# Nanobody variants against bacterial 7,8-dihydroneopterin aldolase

Target, 7,8-dihydroneopterin aldolase: MVVMDKIMLKDIKLYGYHGVFPEEREKGQNFYIDIEAFVDLRKAGETDELEETVDYSKIYDIIKCINENNKFRLIESFAHIISREILSTYRQIDRIVVRVRKPDAPIEGEFKWVGVEIERFSNEL

Starting nanobody, numbered sequentially along the chain: QLQLVESGGGLVQAGGSMRLSCAASRNIDIMALGWHRQAPGKQRELVAKIGLIGSVYADSVKGRFTISRDNTKNTVYLQMNSLKVEDTAVYYCAALDFITEDRYWGQGTQVTVSS

A model of the two together, with the target as the first chain:
Amino acid sequence: MVVMDKIMLKDIKLYGYHGVFPEEREKGQNFYIDIEAFVDLRKAGETDELEETVDYSKIYDIIKCINENNKFRLIESFAHIISREILSTYRQIDRIVVRVRKPDAPIEGEFKWVGVEIERFSNEL
Amino acid sequence: QLQLVESGGGLVQAGGSMRLSCAASRNIDIMALGWHRQAPGKQRELVAKIGLIGSVYADSVKGRFTISRDNTKNTVYLQMNSLKVEDTAVYYCAALDFITEDRYWGQGTQVTVSS
């Protein structure tokens, strides 16, 4: 059975030092993160009980902590580690989509942002 | 390749405490780590796991057991308090490498809780 319900966090803005270029790692930049965590929300909706869902404030705290404690070279790795930590923490999440965007990437060209989108499935310990 | 070696098991009286340790053969910084247990005739079950930040516990051990990690020593711990006869099992250390997605298990350590 495919889980279609999801919890969403959109446009999480965090300042971080991820990247391969020295200016990214020394000066930092803004990163924008989206989360779509696929969870069956039926029981939470029926019972109105907080313990029947995944608390999106806790998801935010995980992302903030990962951002603050790491300087990834690749935003692919940043997104991947976010996905692994969230999935390993909440067994209710069937799969997760993580997007990471950096609008101020120091590369030649005109664009609004560069970014990645990944999808990961539960892989419980 | 990752080797996990448990220690600290043994015999303890009900109500007592015990601390298990699991030494990893290399860096564990980007891994989920955990403890599972298997009682005689039962399926192996999750006891506790710890990610980079958060911890998860089985309902049967919440408030009594604490998982922690020391990345500088490549070691994960399970502090077990208020032990019950029902906690008797072989306890296995486990790891999930977040990068490679490989899984690793230790050989297990026996914990016996006597009444």

All structures and outcomes here are computed predictions, and none has been tested by experiment.

## CDR1 and CDR2 at the target's E85 and L125

The first variant makes G51->E in CDR2 of the starting design, which serves as the template. The glycine only grazes the target's E85. Predicted affinity falls sharply, and the nanobody is no longer placed with confidence. A likely reason is that glutamate brings both bulk and negative charge up against another acid.

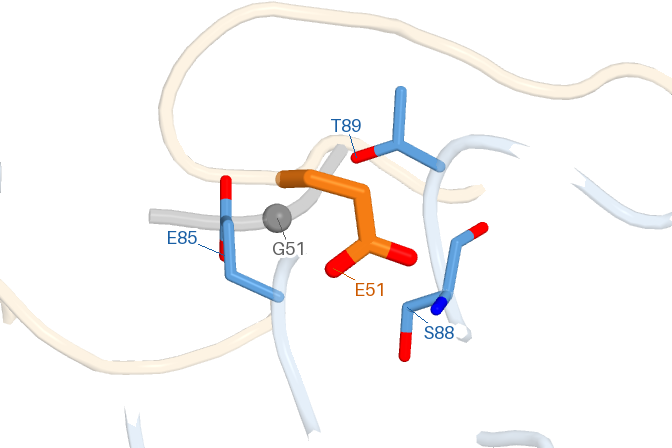
G51->E beside the target's E85, S88 and T89, with the old side chain in gray, the new one in orange and target residues in blue. Only one of the repeated predictions is pictured each time, with dashes for its possible hydrogen bonds; the description keeps to bonds found in a majority of the models.

L33->N changes a CDR1 leucine that lightly brushes L125, the target's last residue. Predicted affinity is lower. No reliable binding geometry emerges, and so faint an original contact does little to explain the loss.

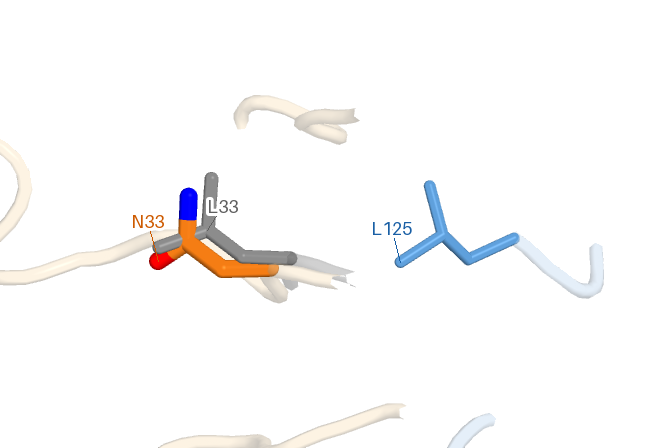
L33->N near the target's L125.

In CDR2, G54->D replaces a glycine whose backbone hydrogen-bonds to the target's E85. Predicted affinity falls, and the pose becomes uncertain. As at binder position 51, an acid close to the target's glutamate may be repelled.

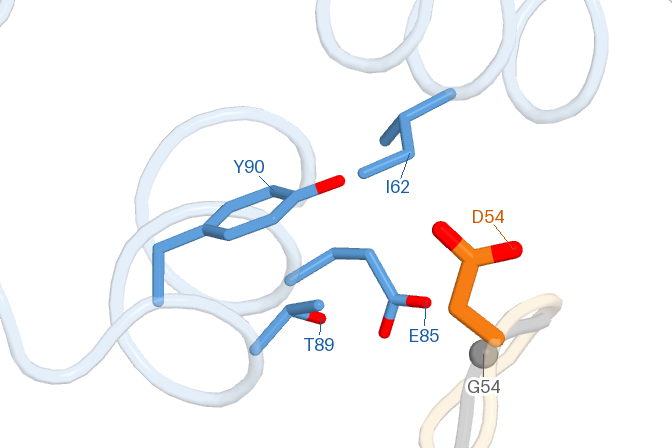
G54->D with the target's I62, E85, T89 and Y90.

L52->R + A95->W alters two loops. The binder's L52 rests against the target's E85 and bonds to it through the backbone, while A95 in CDR3 just reaches the target's L125. Predicted affinity is much lower, with no dependable pose. The charged arginine, the bulky tryptophan or both could be responsible.

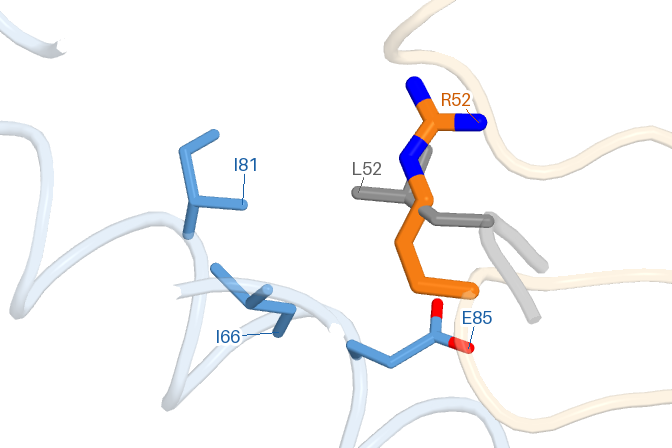
L52->R laid onto the template's pose, with the target's I66, I81 and E85.

## CDR3 along the target's helix and tail

F98->M replaces a ring that lies across the target's R84, E85 and S88, at a position whose backbone hydrogen-bonds to the target's H80. The substitution brings a steep fall in predicted affinity. The complex cannot be modelled confidently, which suggests that a flexible chain is a poor stand-in for a broad, rigid ring on this helix.

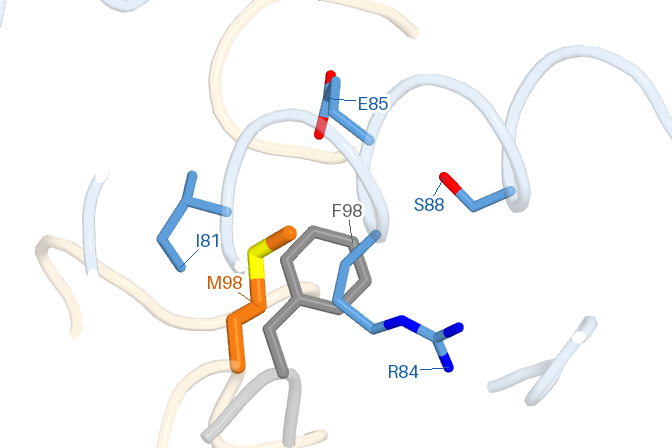
F98->M against the target's I81, R84, E85 and S88.

A94->F enlarges a small residue at the base of CDR3 that sits against the target's L125. Predicted affinity is lower, and the nanobody's placement is doubtful. The ring may fill space that the target's tail needs. The starting design remains the template.

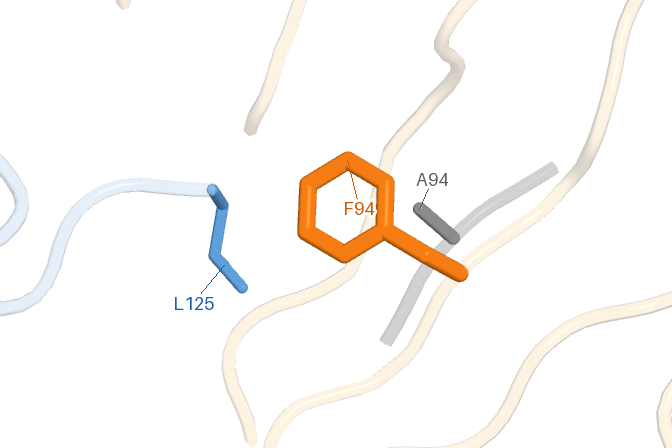
A94->F next to the target's L125.

## The loops around the target's I62 and I81

I30->Y changes a CDR1 isoleucine that leans on the target's I81. Predicted affinity rises strongly, and this variant becomes the template. The tyrosine keeps the I81 contact, reaches the target's F72 and hydrogen-bonds to its N70. The binder's I53 also gains packing against the target's I66 and E85. Tyrosine probably suits the site because its ring spans a nonpolar patch while its hydroxyl can meet a polar neighbor.

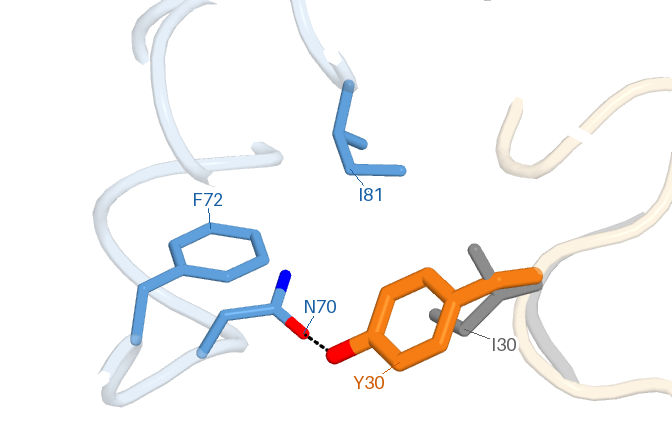
I30->Y among the target's N70, F72 and I81.

G54->Y + L96->K replaces the glycine bonded to the target's E85 and a CDR3 leucine that lies against the target's E124 and L125. Predicted affinity falls, so neither substitution is kept. Y54 retains the backbone bond and adds contact with the target's I62 and T89. K96 trades its packing for a hydrogen bond to the target's N123. The binder's K49 also loses a salt bridge to E124, and its A94 parts from L125. A looser hold on the tail is a plausible cause, though neither change is tested alone.

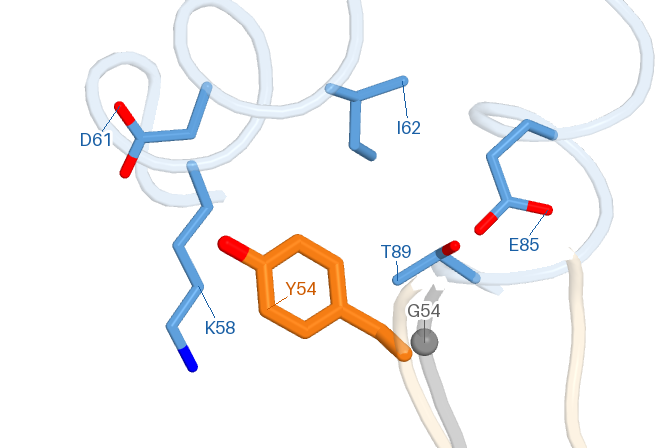
G54->Y with the target's K58, D61, I62, E85 and T89.

In I53->V + I99->Y, the CDR2 isoleucine contacts the target's I62, C65, I66 and E85, whereas the CDR3 isoleucine only skims the target's H80 and I81. Predicted affinity is higher, and both substitutions join Y30 in the template. V53 gives up I66 but keeps its other contacts, including a backbone bond to E85. Y99 settles against the target's S77, H80 and I81 and hydrogen-bonds to S77, and the binder's F98 now reaches I81 too. Fuller coverage of this helix may explain the gain, but the result belongs to the pair.

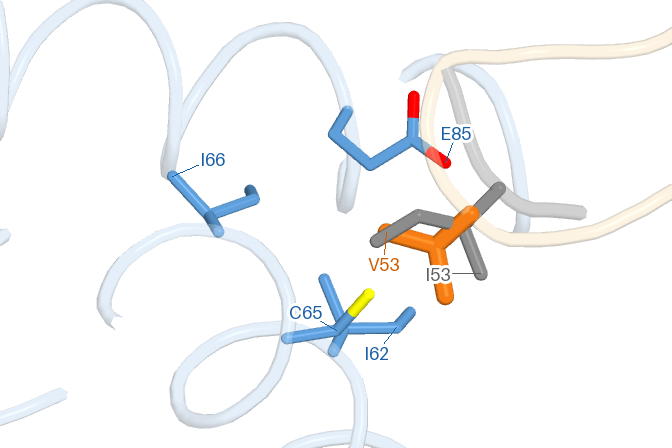
I53->V beside the target's I62, C65, I66 and E85.

Y99->S removes the ring that covers the target's S77, H80 and I81. Predicted affinity falls, and the template keeps its tyrosine. Serine makes only marginal contact with H80, and the binder's G54 loses its backbone bond to the target's E85. A hydroxyl on so short a side chain apparently cannot make up for the ring's packing.

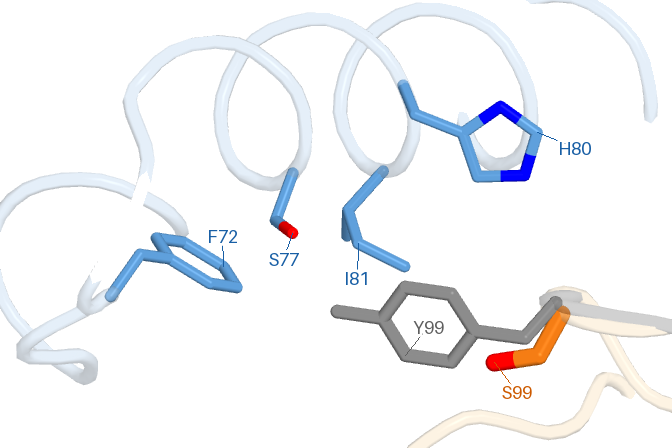
Y99->S with the target's F72, S77, H80 and I81.

## Around the target's R84 and E85

F98->M + E101->W changes two CDR3 residues. The phenylalanine covers the target's I81, R84, E85 and S88, and the glutamate forms a salt bridge with R84 and a hydrogen bond with the target's N123. Predicted affinity is far lower. M98 packs against just R84 and E85, and its backbone bond shifts from the target's H80 to R84, while the backbone of the binder's Y99 takes up H80. W101 lies against the target's R84 and E124. Elsewhere the binder's K49 lets go of the tail and its G54 loses the bond to E85. Since F98->M alone is costly in the starting design, the missing ring probably contributes here too.

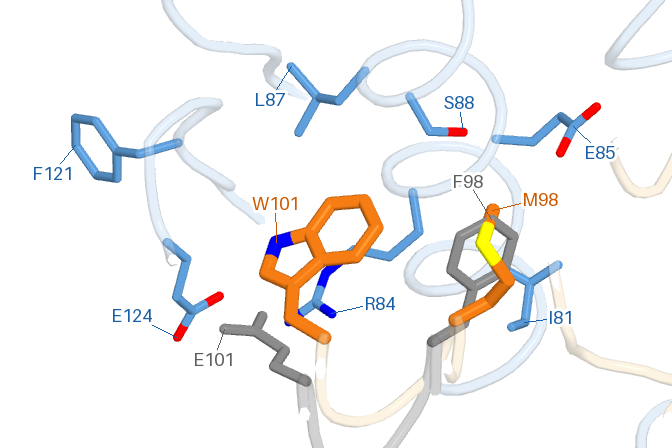
F98->M + E101->W with target residues including I81, R84, E85, S88 and E124.

G54->R + E101->Y replaces the glycine bonded to the target's E85 and the glutamate paired with its R84. Predicted affinity is about the same, and the template stands. R54 keeps the backbone bond, forms a salt bridge with the target's D61 and touches its K58, I62 and T89. Y101 lies against the target's H80 and R84 and hydrogen-bonds to R84. However, the binder's K49 and L96 lose the target's E124, and its Y99 loses the bond to S77, so gains and losses may cancel. Position 54 seems to have room for a large side chain, which fits charge as the trouble with aspartate there.

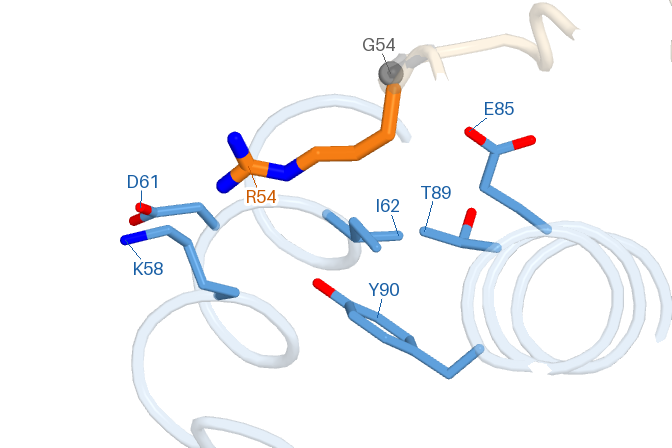
G54->R among the target's K58, D61, I62, E85, T89 and Y90.

Y30->N + L52->N puts asparagine in place of the tyrosine on the target's N70, F72 and I81 and the leucine on its E85. Predicted affinity falls a long way, and no trustworthy pose remains. Short polar side chains probably cannot supply the same packing, although the share of each substitution is unknown.

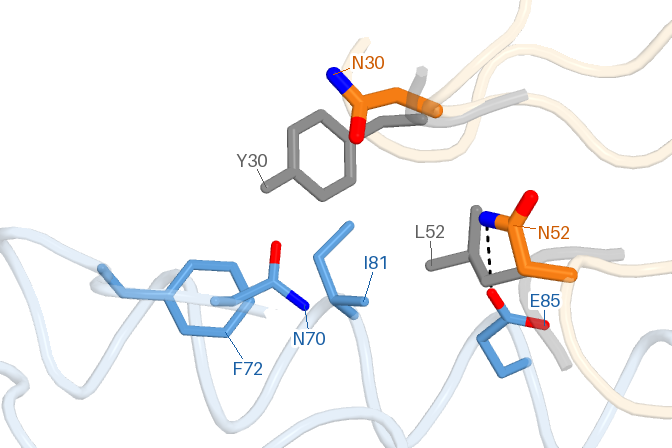
Y30->N + L52->N with the target's N70, F72, I81 and E85.

L52->K changes only the leucine that rests on the target's E85. The result is a much lower predicted affinity. Lysine keeps the backbone bond but shifts its packing to the target's I81, with no salt bridge to E85. The binder's Y30 also stops packing against N70, and its L96 against E124. Despite the nearby acid, this site appears to prefer a nonpolar side chain, perhaps because a charge there is partly shut off from water.

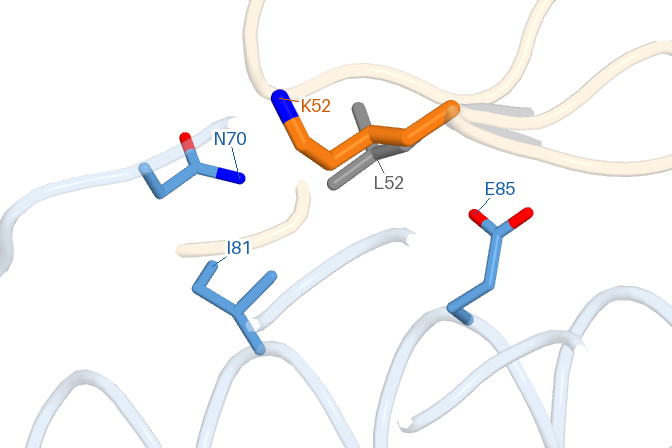
L52->K near the target's N70, I81 and E85.

Y99->F + E101->D removes the hydroxyl from the tyrosine bonded to the target's S77 and shortens the acid that engages its R84 and N123. Predicted affinity is essentially unchanged, and the pair is not carried forward. F99 loses S77 but still covers the target's H80 and I81, while D101 keeps the salt bridge and the hydrogen bond. Set beside the serine variant, this suggests that the ring matters more than the hydroxyl at position 99.

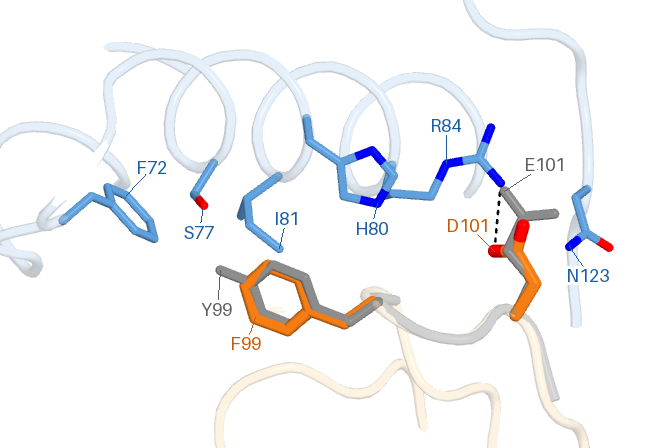
Y99->F + E101->D with the target's F72, S77, H80, I81, R84 and N123.

## The target's tail and N70 loop

L33->V + L52->F exchanges two leucines, the first in glancing contact with the target's L125 and the second against its E85. Predicted affinity is lower. V33 stays at the fringe of L125, which the binder's A32 now touches. F52 holds on to E85 and extends to the target's C65, I66, N69 and N70. These added contacts do not explain the loss. The ring might crowd the site, or valine might support CDR1 less well.

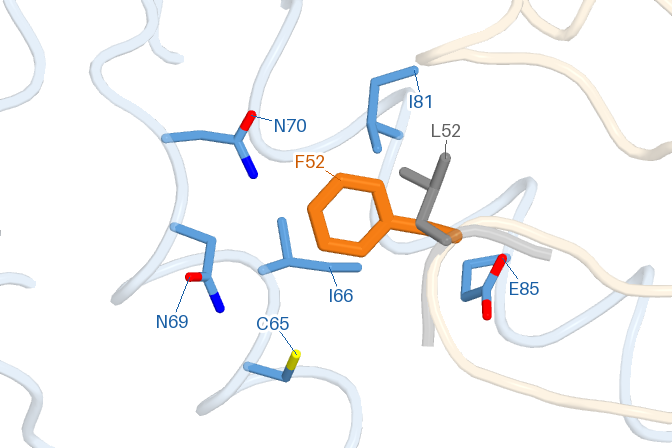
L52->F among the target's C65, I66, N69, N70, I81 and E85.

E101->Q + R103->F removes two charges from CDR3. The glutamate pairs with the target's R84, and the arginine hydrogen-bonds to the target's N123 and the backbone of its E124. Predicted affinity holds roughly level, leaving the template as it is. Q101 hydrogen-bonds to R84 and N123, and F103 lies against the target's E124 and L125. Neutral hydrogen bonds and packing seem able to replace the charged groups here.

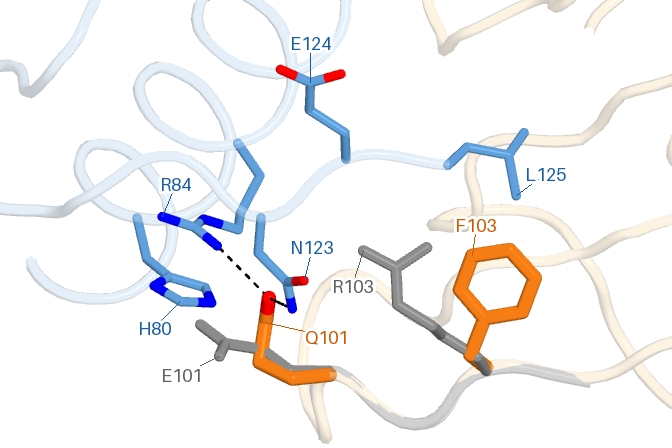
E101->Q + R103->F with the target's H80, R84, N123, E124 and L125.

Y30->L puts an aliphatic side chain where tyrosine meets the target's N70, F72 and I81. Predicted affinity falls. Like the original isoleucine, leucine reaches only I81, which supports the idea that tyrosine's advantage lies in extending to N70 and F72.

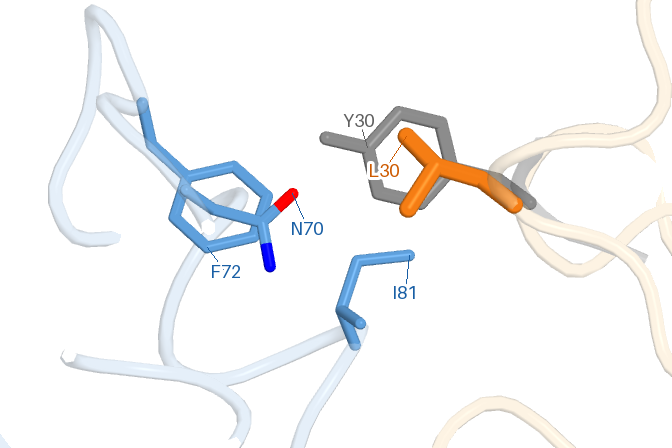
Y30->L beside the target's N70, F72 and I81.

E101->M replaces the acid bonded to the target's R84 and N123. There is little change in predicted affinity, and glutamate stays. Methionine packs against the same residues, although the binder's K49, A94 and L96 lose some contact with the tail. With no second substitution to compensate, this is the clearest sign that the salt bridge to R84 is dispensable.

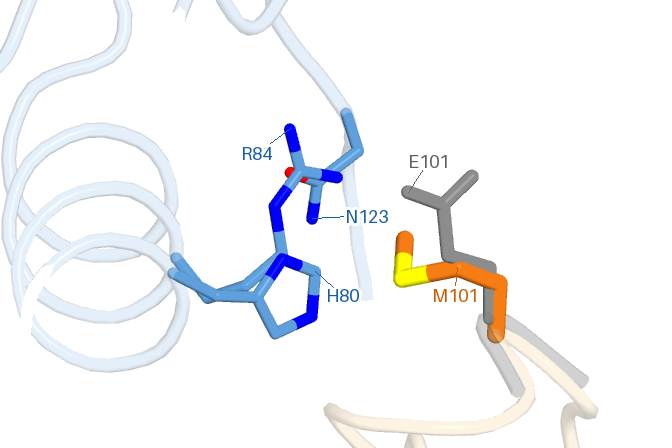
E101->M near the target's H80, R84 and N123.

## The whole interface

The best design of the series carries I30->Y + I53->V + I99->Y. Its predicted affinity is much higher than that of the start, and its interface is modelled with confidence.

Its sequence: QLQLVESGGGLVQAGGSMRLSCAASRNIDYMALGWHRQAPGKQRELVAKIGLVGSVYADSVKGRFTISRDNTKNTVYLQMNSLKVEDTAVYYCAALDFYTEDRYWGQGTQVTVSS

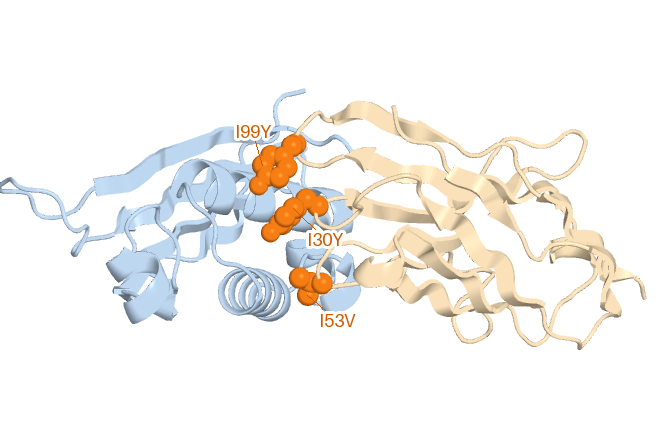
The final complex, with the target in pale blue, the binder in pale orange and the side chains that differ from the start as orange spheres.

The predictions favor aromatic side chains around the target helix that runs from S77 to T89. On the binder, that means tyrosine at 30 to link the target's I81 with its N70 and F72, phenylalanine at 98 across the middle of the helix, and tyrosine or phenylalanine at 99 over H80 and I81. In CDR2, they favor backbone hydrogen bonds from positions 52 to 54 to the target's E85, with glycine at 51, leucine at 52 and a branched nonpolar residue at 53 facing the target's I62 and C65. The binder's K49, A94 and L96 hold the target's tail in the best model, and leucine is the safest choice at 33.

Binder position 101 tolerates varied chemistry, and arginine at 54 and phenylalanine at 103 are each tolerated alongside a change at 101. The predictions argue against acids at 51 or 54, a positive charge at 52, a bulky ring at 94, and giving up the rings at 30, 98 or 99. Asparagine or phenylalanine at 52 and lysine at 96 also look unfavorable, though that evidence comes only from paired substitutions.